Designing a minibinder against a Bacteroidota glycogen-binding domain

The target was a Bacteroidota protein annotated as containing an AMP-activated protein kinase glycogen-binding domain, and the sequence used may be just one domain of it. The site was a stretch of strands and loops where nonpolar side chains lie among charged and polar ones.

The target sequence: MKPHQSPYINKRKKTIEFHIHNSCADHITLAGTFNHWAQDEFQMQPAKDGDWLIEIPMLPEGKYHYKFFIDGRMWMEDIENQLREPDGVCGWYSVLTV

The starting binder, 93 residues long: GVYGIMKKMDKALDEIAKLSKAIGAKARAKFEDMKKFMADQIEKVEKKYPGKADKKKREAAIAEVKAEHGKQMQSQLEHNQQVLARLRALAAQ

Co-folded model of the target and the binder:
Amino acid sequence: MKPHQSPYINKRKKTIEFHIHNSCADHITLAGTFNHWAQDEFQMQPAKDGDWLIEIPMLPEGKYHYKFFIDGRMWMEDIENQLREPDGVCGWYSVLTV
Amino acid sequence: GVYGIMKKMDKALDEIAKLSKAIGAKARAKFEDMKKFMADQIEKVEKKYPGKADKKKREAAIAEVKAEHGKQMQSQLEHNQQVLARLRALAAQ
Repeated sequence: MKPHQSPYINKRKKTIEFHIHNSCADHITLAGTFNHWAQDEFQMQPAKDGDWLIEIPMLPEGKYHYKFFIDGRMWMEDIENQLREPDGVCGWYSVLTV
Repeated sequence: GVYGIMKKMDKALDEIAKLSKAIGAKARAKFEDMKKFMADQIEKVEKKYPGKADKKKREAAIAEVKAEHGKQMQSQLEHNQQVLARLRALAAQ
């Protein structure tokens, strides 16, 4: 079963779910303004068929920037999320609005 | 004086040229990193499925890696096209 489209705000569970598909990654972390871009904190969990998931606690209302960090070396935006803003280093931040 | 203004103008124009080059260099470096990362993932697939009996699985896995990276590269291309459009608009003024 495919997870919810990323990002997914679950008000009942008071969580925010993120998803990325990457079939060859060994590990993926989520980083953003909400965790001061810490690269080793929000470790995503592998699921079926190369999918990676994480649920984090609900955040206060606001706008946040985030990316996925693949194998400790490659930053990737959330392709499932159409909300994006320039990151100032030749790419995009993904945007989460709570 | 006028010669002080001219000296500041020279420095400002030199910095504009340097920043333009730096924008291109950073975009190039990111693209090269993306290509190398994709190549490394393809190599992981080839090592995971090395034999003739694995050919179908290997080809399918490589295609998946390429499709995944293609989406990211398309998004990066869109970013770079926006930068290019803005530079062209400034140059046309």

All structures and changes in binding described here came from prediction, not experiment.

The binder met the target with its second and third helices. On the second, F37 lay against the target's I70, R73, M74 and M76, with polar residues alongside. The third ran from the target's H21 and S23, past I79, to R84, C90 and W92. Each mutant was made from the best design so far, the incumbent, and compared with it.

The first mutant combined D33Y, K44D, E78G and Q82R, and was predicted to bind far worse. No reliable bound structure emerged. In the incumbent, K44 formed salt bridges with the target's D26 and D71, and E78 paired with the target's R84. Putting aspartate beside two acids and removing arginine's partner were both plausible causes, though the four mutations could not be separated.

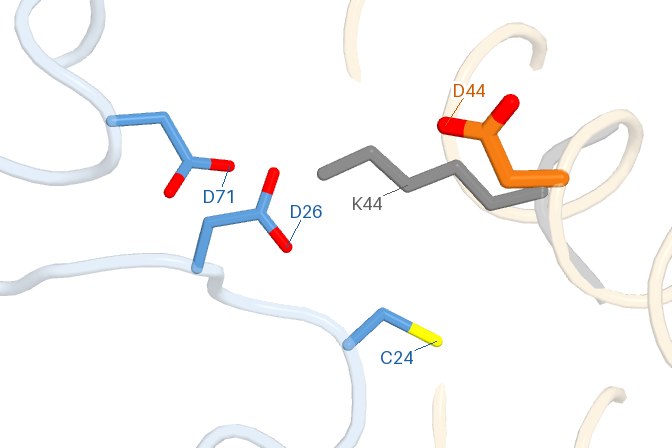
K44D, laid onto the earlier design's pose near the target's C24, D26 and D71, with the old side chain gray, the new one orange and target residues blue. Throughout, dashed lines are the polar contacts of just the one model drawn; the description keeps to bonds found in a majority of the models.

F37Y with S75G gave a large predicted loss, again without a dependable pose. Tyrosine added a hydroxyl to the ring that had rested on the target's I70, M74 and M76. Glycine removed the serine side chain from among its hydrogen-bond partners, the target's E77, R84 and W92, and glycine also tends to loosen helices.

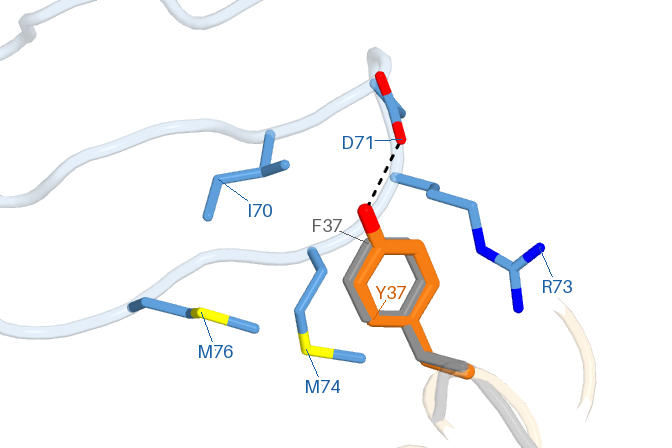
F37Y beside the target's I70, R73, M74 and M76.

K71F with S75G came out far behind in the prediction, and its placement was also uncertain. Phenylalanine was a bulky substitute for the lysine lying against the target's I79. Sharing S75G with the previous mutant cast suspicion on the glycine, but it was never tested alone.

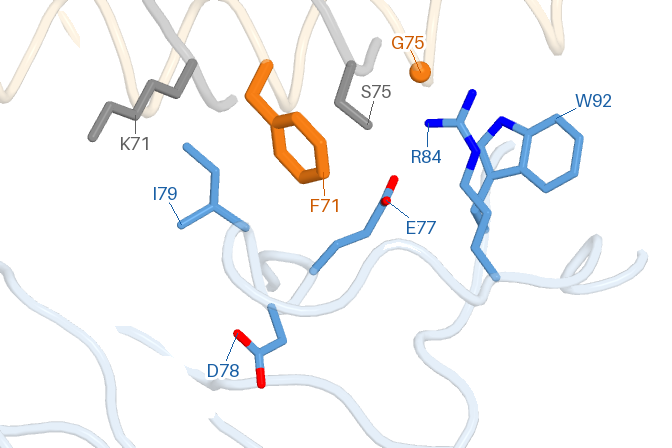
K71F and S75G near the target's E77, I79, R84 and W92.

K30V and K36Y together were predicted to diminish binding. On the second helix, K30 had hydrogen-bonded to the backbone of the target's C90, while sitting near the target's like-charged K67. Valine removed that charge but offered only nonpolar contact with C90. Position 36 merely grazed the target's R73 before and after. The lost hydrogen bond may have mattered, though the contacts gave no firm explanation.

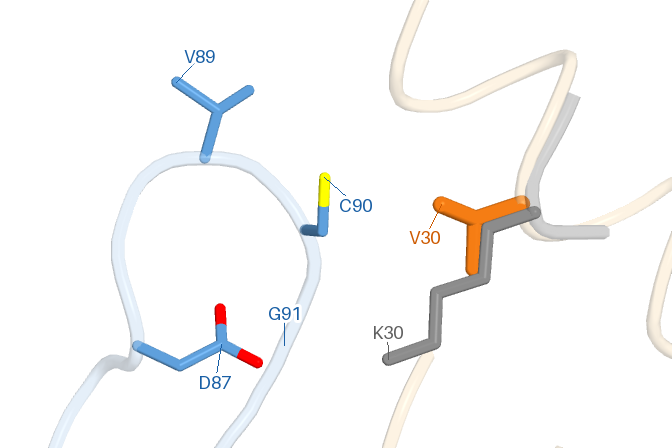
K30V near the target's V89, C90 and G91.

With F37H, Q41I, E78I and N80R, the modelled interaction got much weaker, and no convincing complex formed. Histidine brought a more polar ring to the methionine patch. Isoleucines could reproduce neither Q41's hydrogen bond to the target's N22 nor E78's salt bridge to its R84. N80 had only brushed the target's C90.

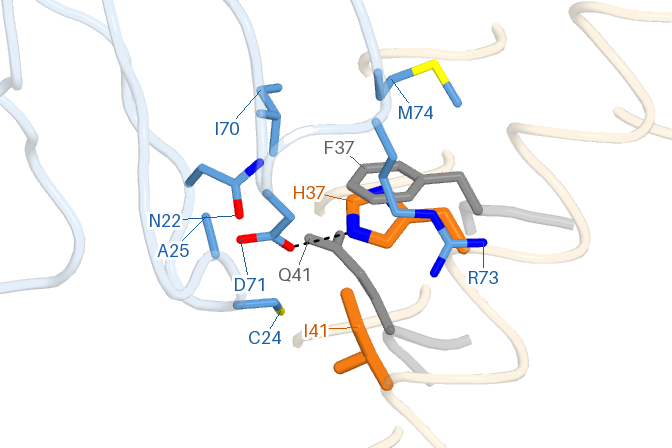
F37H and Q41I near the target's N22, C24, I70 and M74.

K71L with H79Y was predicted to boost binding. Both lay on the third helix. Leucine kept lysine's contact with the target's I79, plausibly a better match between nonpolar side chains. Tyrosine gave up histidine's hydrogen bond to the backbone of the target's G91, but still covered C90, G91 and W92 and reached P86 as well. Either could have supplied the gain, and both entered the incumbent.

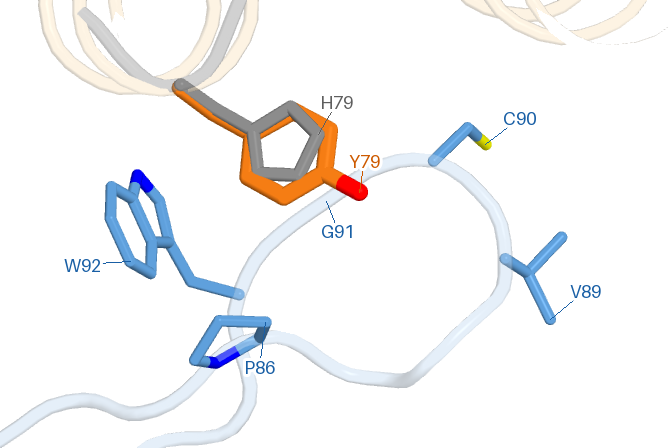
H79Y beside the target's P86, C90, G91 and W92.

S75K with Y79Q left predicted binding about the same. Lysine lost serine's side-chain hydrogen bonds and lay against the target's R84 despite their like charges, but the backbone hydrogen bond to W92 survived. Glutamine retained contact with the target's C90 and W92. Serine's hydroxyl was therefore apparently dispensable here, although the tie left the incumbent in place.

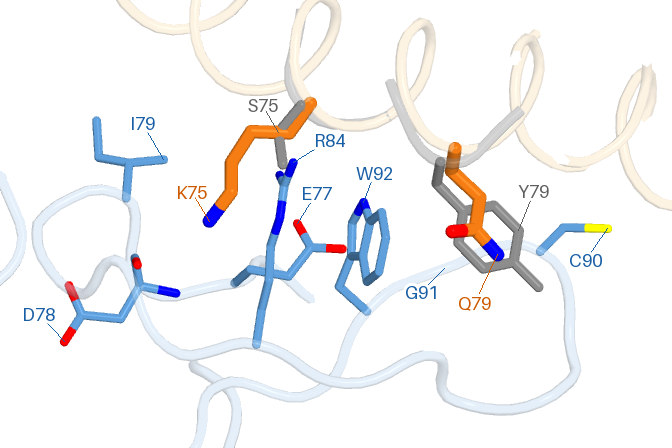
S75K and Y79Q near the target's E77, R84, C90 and W92.

E68N with Y79W was predicted to bind worse. E68, on the third helix, had lain along the target's H21, N22 and S23, hydrogen-bonding to both H21 and S23. The shorter asparagine kept only a bond to the H21 backbone. Tryptophan touched the same target residues as tyrosine had, so position 68 seemed the likelier cause.

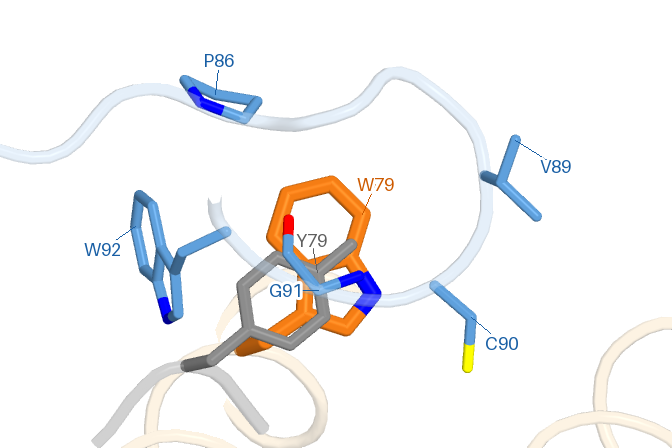
Y79W beside the target's P86, C90, G91 and W92.

H69N and Q82E brought a predicted gain and were carried forward. Position 69 stayed on the fringe of the target's M76. Further along the third helix, Q82 had only skimmed the target's P86 and W92, whereas glutamate settled against W92. The binder's M34 also came into contact with the target's M74. Closer packing may have helped, but neither mutation could be credited alone.

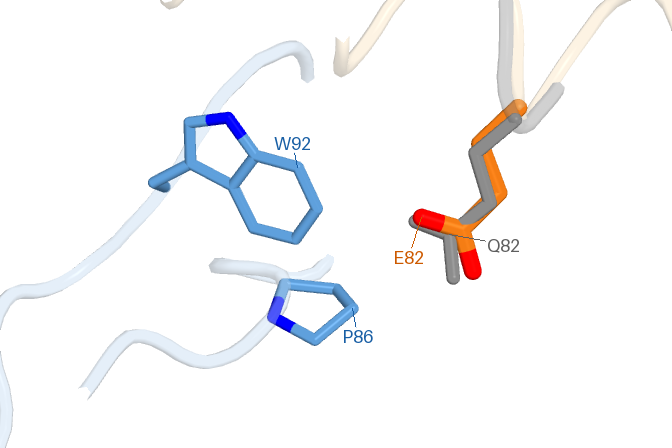
Q82E near the target's P86 and W92.

K30A with F37R was predicted to diminish binding sharply. Alanine no longer reached the target's C90. Of phenylalanine's whole patch, arginine held only the target's M74, and the binder's Q41 and K44 lost hydrogen bonds nearby. A flexible cation probably suited this largely nonpolar surface poorly, especially with the target's R73 at its edge.

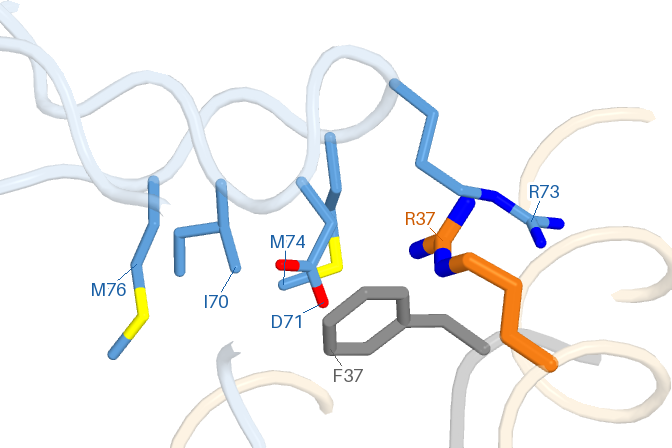
F37R among the target's I70, R73, M74 and M76.

F37W with L71I also fell far behind in the prediction. Tryptophan kept phenylalanine's partners and added the target's D71, while isoleucine still met its I79. Elsewhere, the binder's M34 left the target's M74, and its Q72 lost a hydrogen bond to the backbone of the target's E77. The larger ring or the branched isoleucine may have shifted the helices, but the contacts did not account for so large a loss.

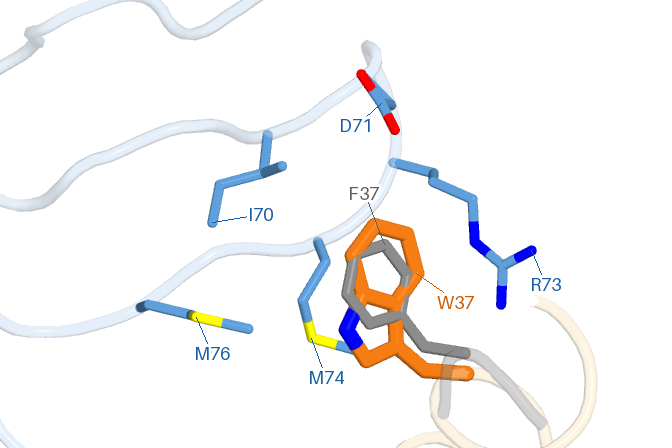
F37W among the target's I70, D71, R73, M74 and M76.

Q41Y with Y79H made the modelled interaction stronger, and this mutant became the incumbent. Y41 stayed against the target's C24 and hydrogen-bonded to its D71 instead of N22, while the binder's K44 lost its salt bridge to D71. The restored H79 gave up the target's P86 but recovered the hydrogen bond to the G91 backbone. This hinted that leucine, rather than tyrosine, had driven the earlier gain from K71L and H79Y.

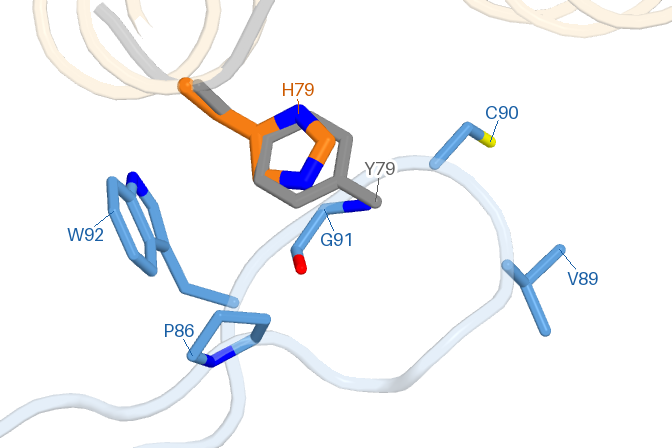
Y79H beside the target's P86, C90, G91 and W92.

E68S with E78M produced a large predicted loss. Serine scarcely reached the target's H21, leaving glutamate's hydrogen bonds to H21 and S23 unmade, and methionine could not replace the salt bridge to its R84. New contacts between the binder's Y41 and the target's N22 evidently did not compensate for removing these third-helix acids.

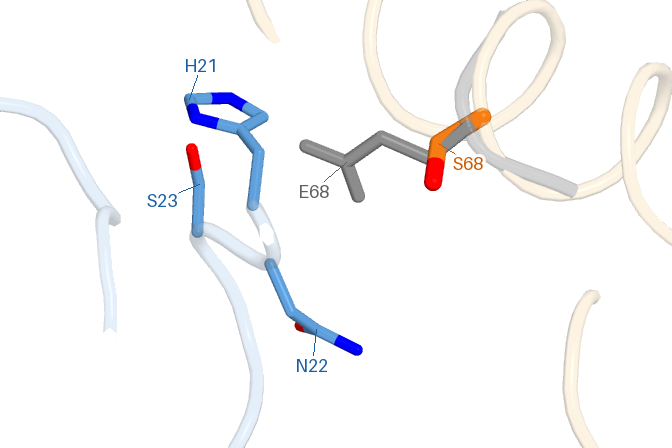
E68S near the target's H21, N22 and S23.

S20D, Y41Q, E59D and E64S together came out ahead in the prediction, and all were kept. Positions 20 and 59 made no lasting contact with the target. The restored Q41 regained its hydrogen bond to the target's N22, and the binder's K44 again paired with the target's D71. S64 gave up a hydrogen bond to the target's H21, while neighbouring V65 reached its C24 and the binder's M34 returned to its M74. The gain may have come from this resettling of both helices.

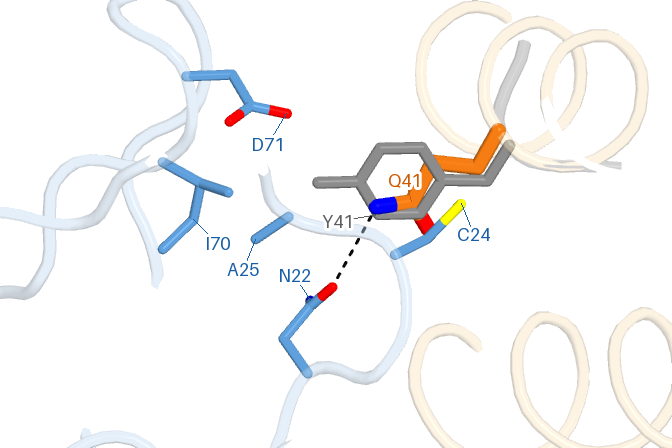
Y41Q near the target's N22, C24 and D71.

A27S with E68R was predicted to bind far worse. Position 27 remained only just in reach of the target's C90. Arginine still lay along the target's H21 and N22 and bonded to the H21 backbone, but lost S23 altogether, and the binder's Q41 lost its bond to N22. As with asparagine and serine, the replacement appeared unable to reproduce glutamate's combination of reach and hydrogen-bond acceptors.

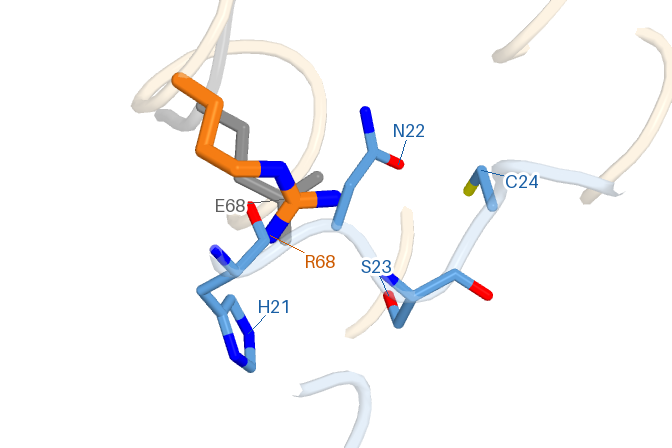
E68R near the target's H21, N22 and S23.

D33E with M34F made little difference to predicted binding. Both new second-helix side chains rested on the target's M74, which methionine had already contacted and aspartate had barely reached. Meanwhile, the binder's K30 left the target's C90 and its K44 lost the salt bridge to D71. Gains and losses may have cancelled, and the incumbent stayed.

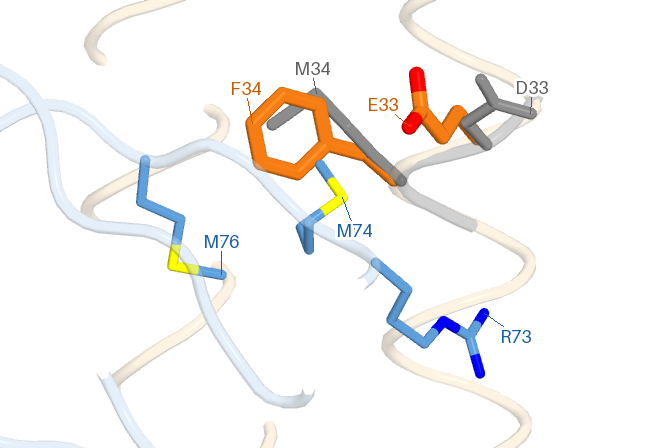
D33E and M34F near the target's R73, M74 and M76.

The best design overall was thus the one produced by S20D, Y41Q, E59D and E64S. With positions 41 and 79 back at their original residues, it differed from the start by S20D, E59D, E64S, H69N, K71L and Q82E. It was predicted to bind far better than the start, with a confidently modelled interface.

Its sequence: GVYGIMKKMDKALDEIAKLDKAIGAKARAKFEDMKKFMADQIEKVEKKYPGKADKKKRDAAIASVKAENGLQMQSQLEHNQEVLARLRALAAQ

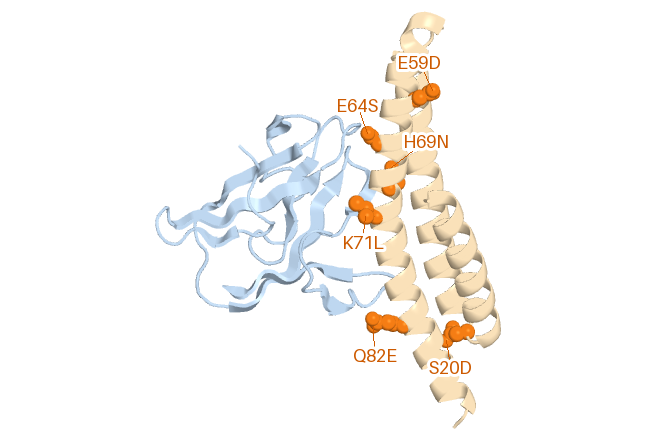
The whole final complex, with the target pale blue, the binder pale orange and side chains that differ from the start as orange spheres.

So what did this target want from a binder? Mutations always came in groups, so the lessons were inferences. On the second helix, the predictions favored phenylalanine at 37 against the target's I70, R73, M74 and M76. Around it they kept an acid at 40 for the target's R73, glutamine at 41 for its N22, and lysine at 44 for its D26 and D71.

On the third helix, they favored glutamate at 68 for the target's H21 and S23, leucine at 71 for its I79, and glutamate at 78 for its R84. Serine at 75, histidine at 79 and glutamate at 82 gathered around the target's W92, though these positions showed some latitude. The binder's Q72 and Q76, never varied, supplied hydrogen bonds to the target's backbone.

The predictions argued against replacing the binder's F37, even with another aromatic residue, and against replacing E68 or E78, since every mutant that did so fell behind. They also cautioned against glycine within the third helix and an acid at 44. Extra bulk brought no dependable predicted gain, and the favored design combined well-fitted nonpolar contacts with its charge pairs and most of its hydrogen bonds intact.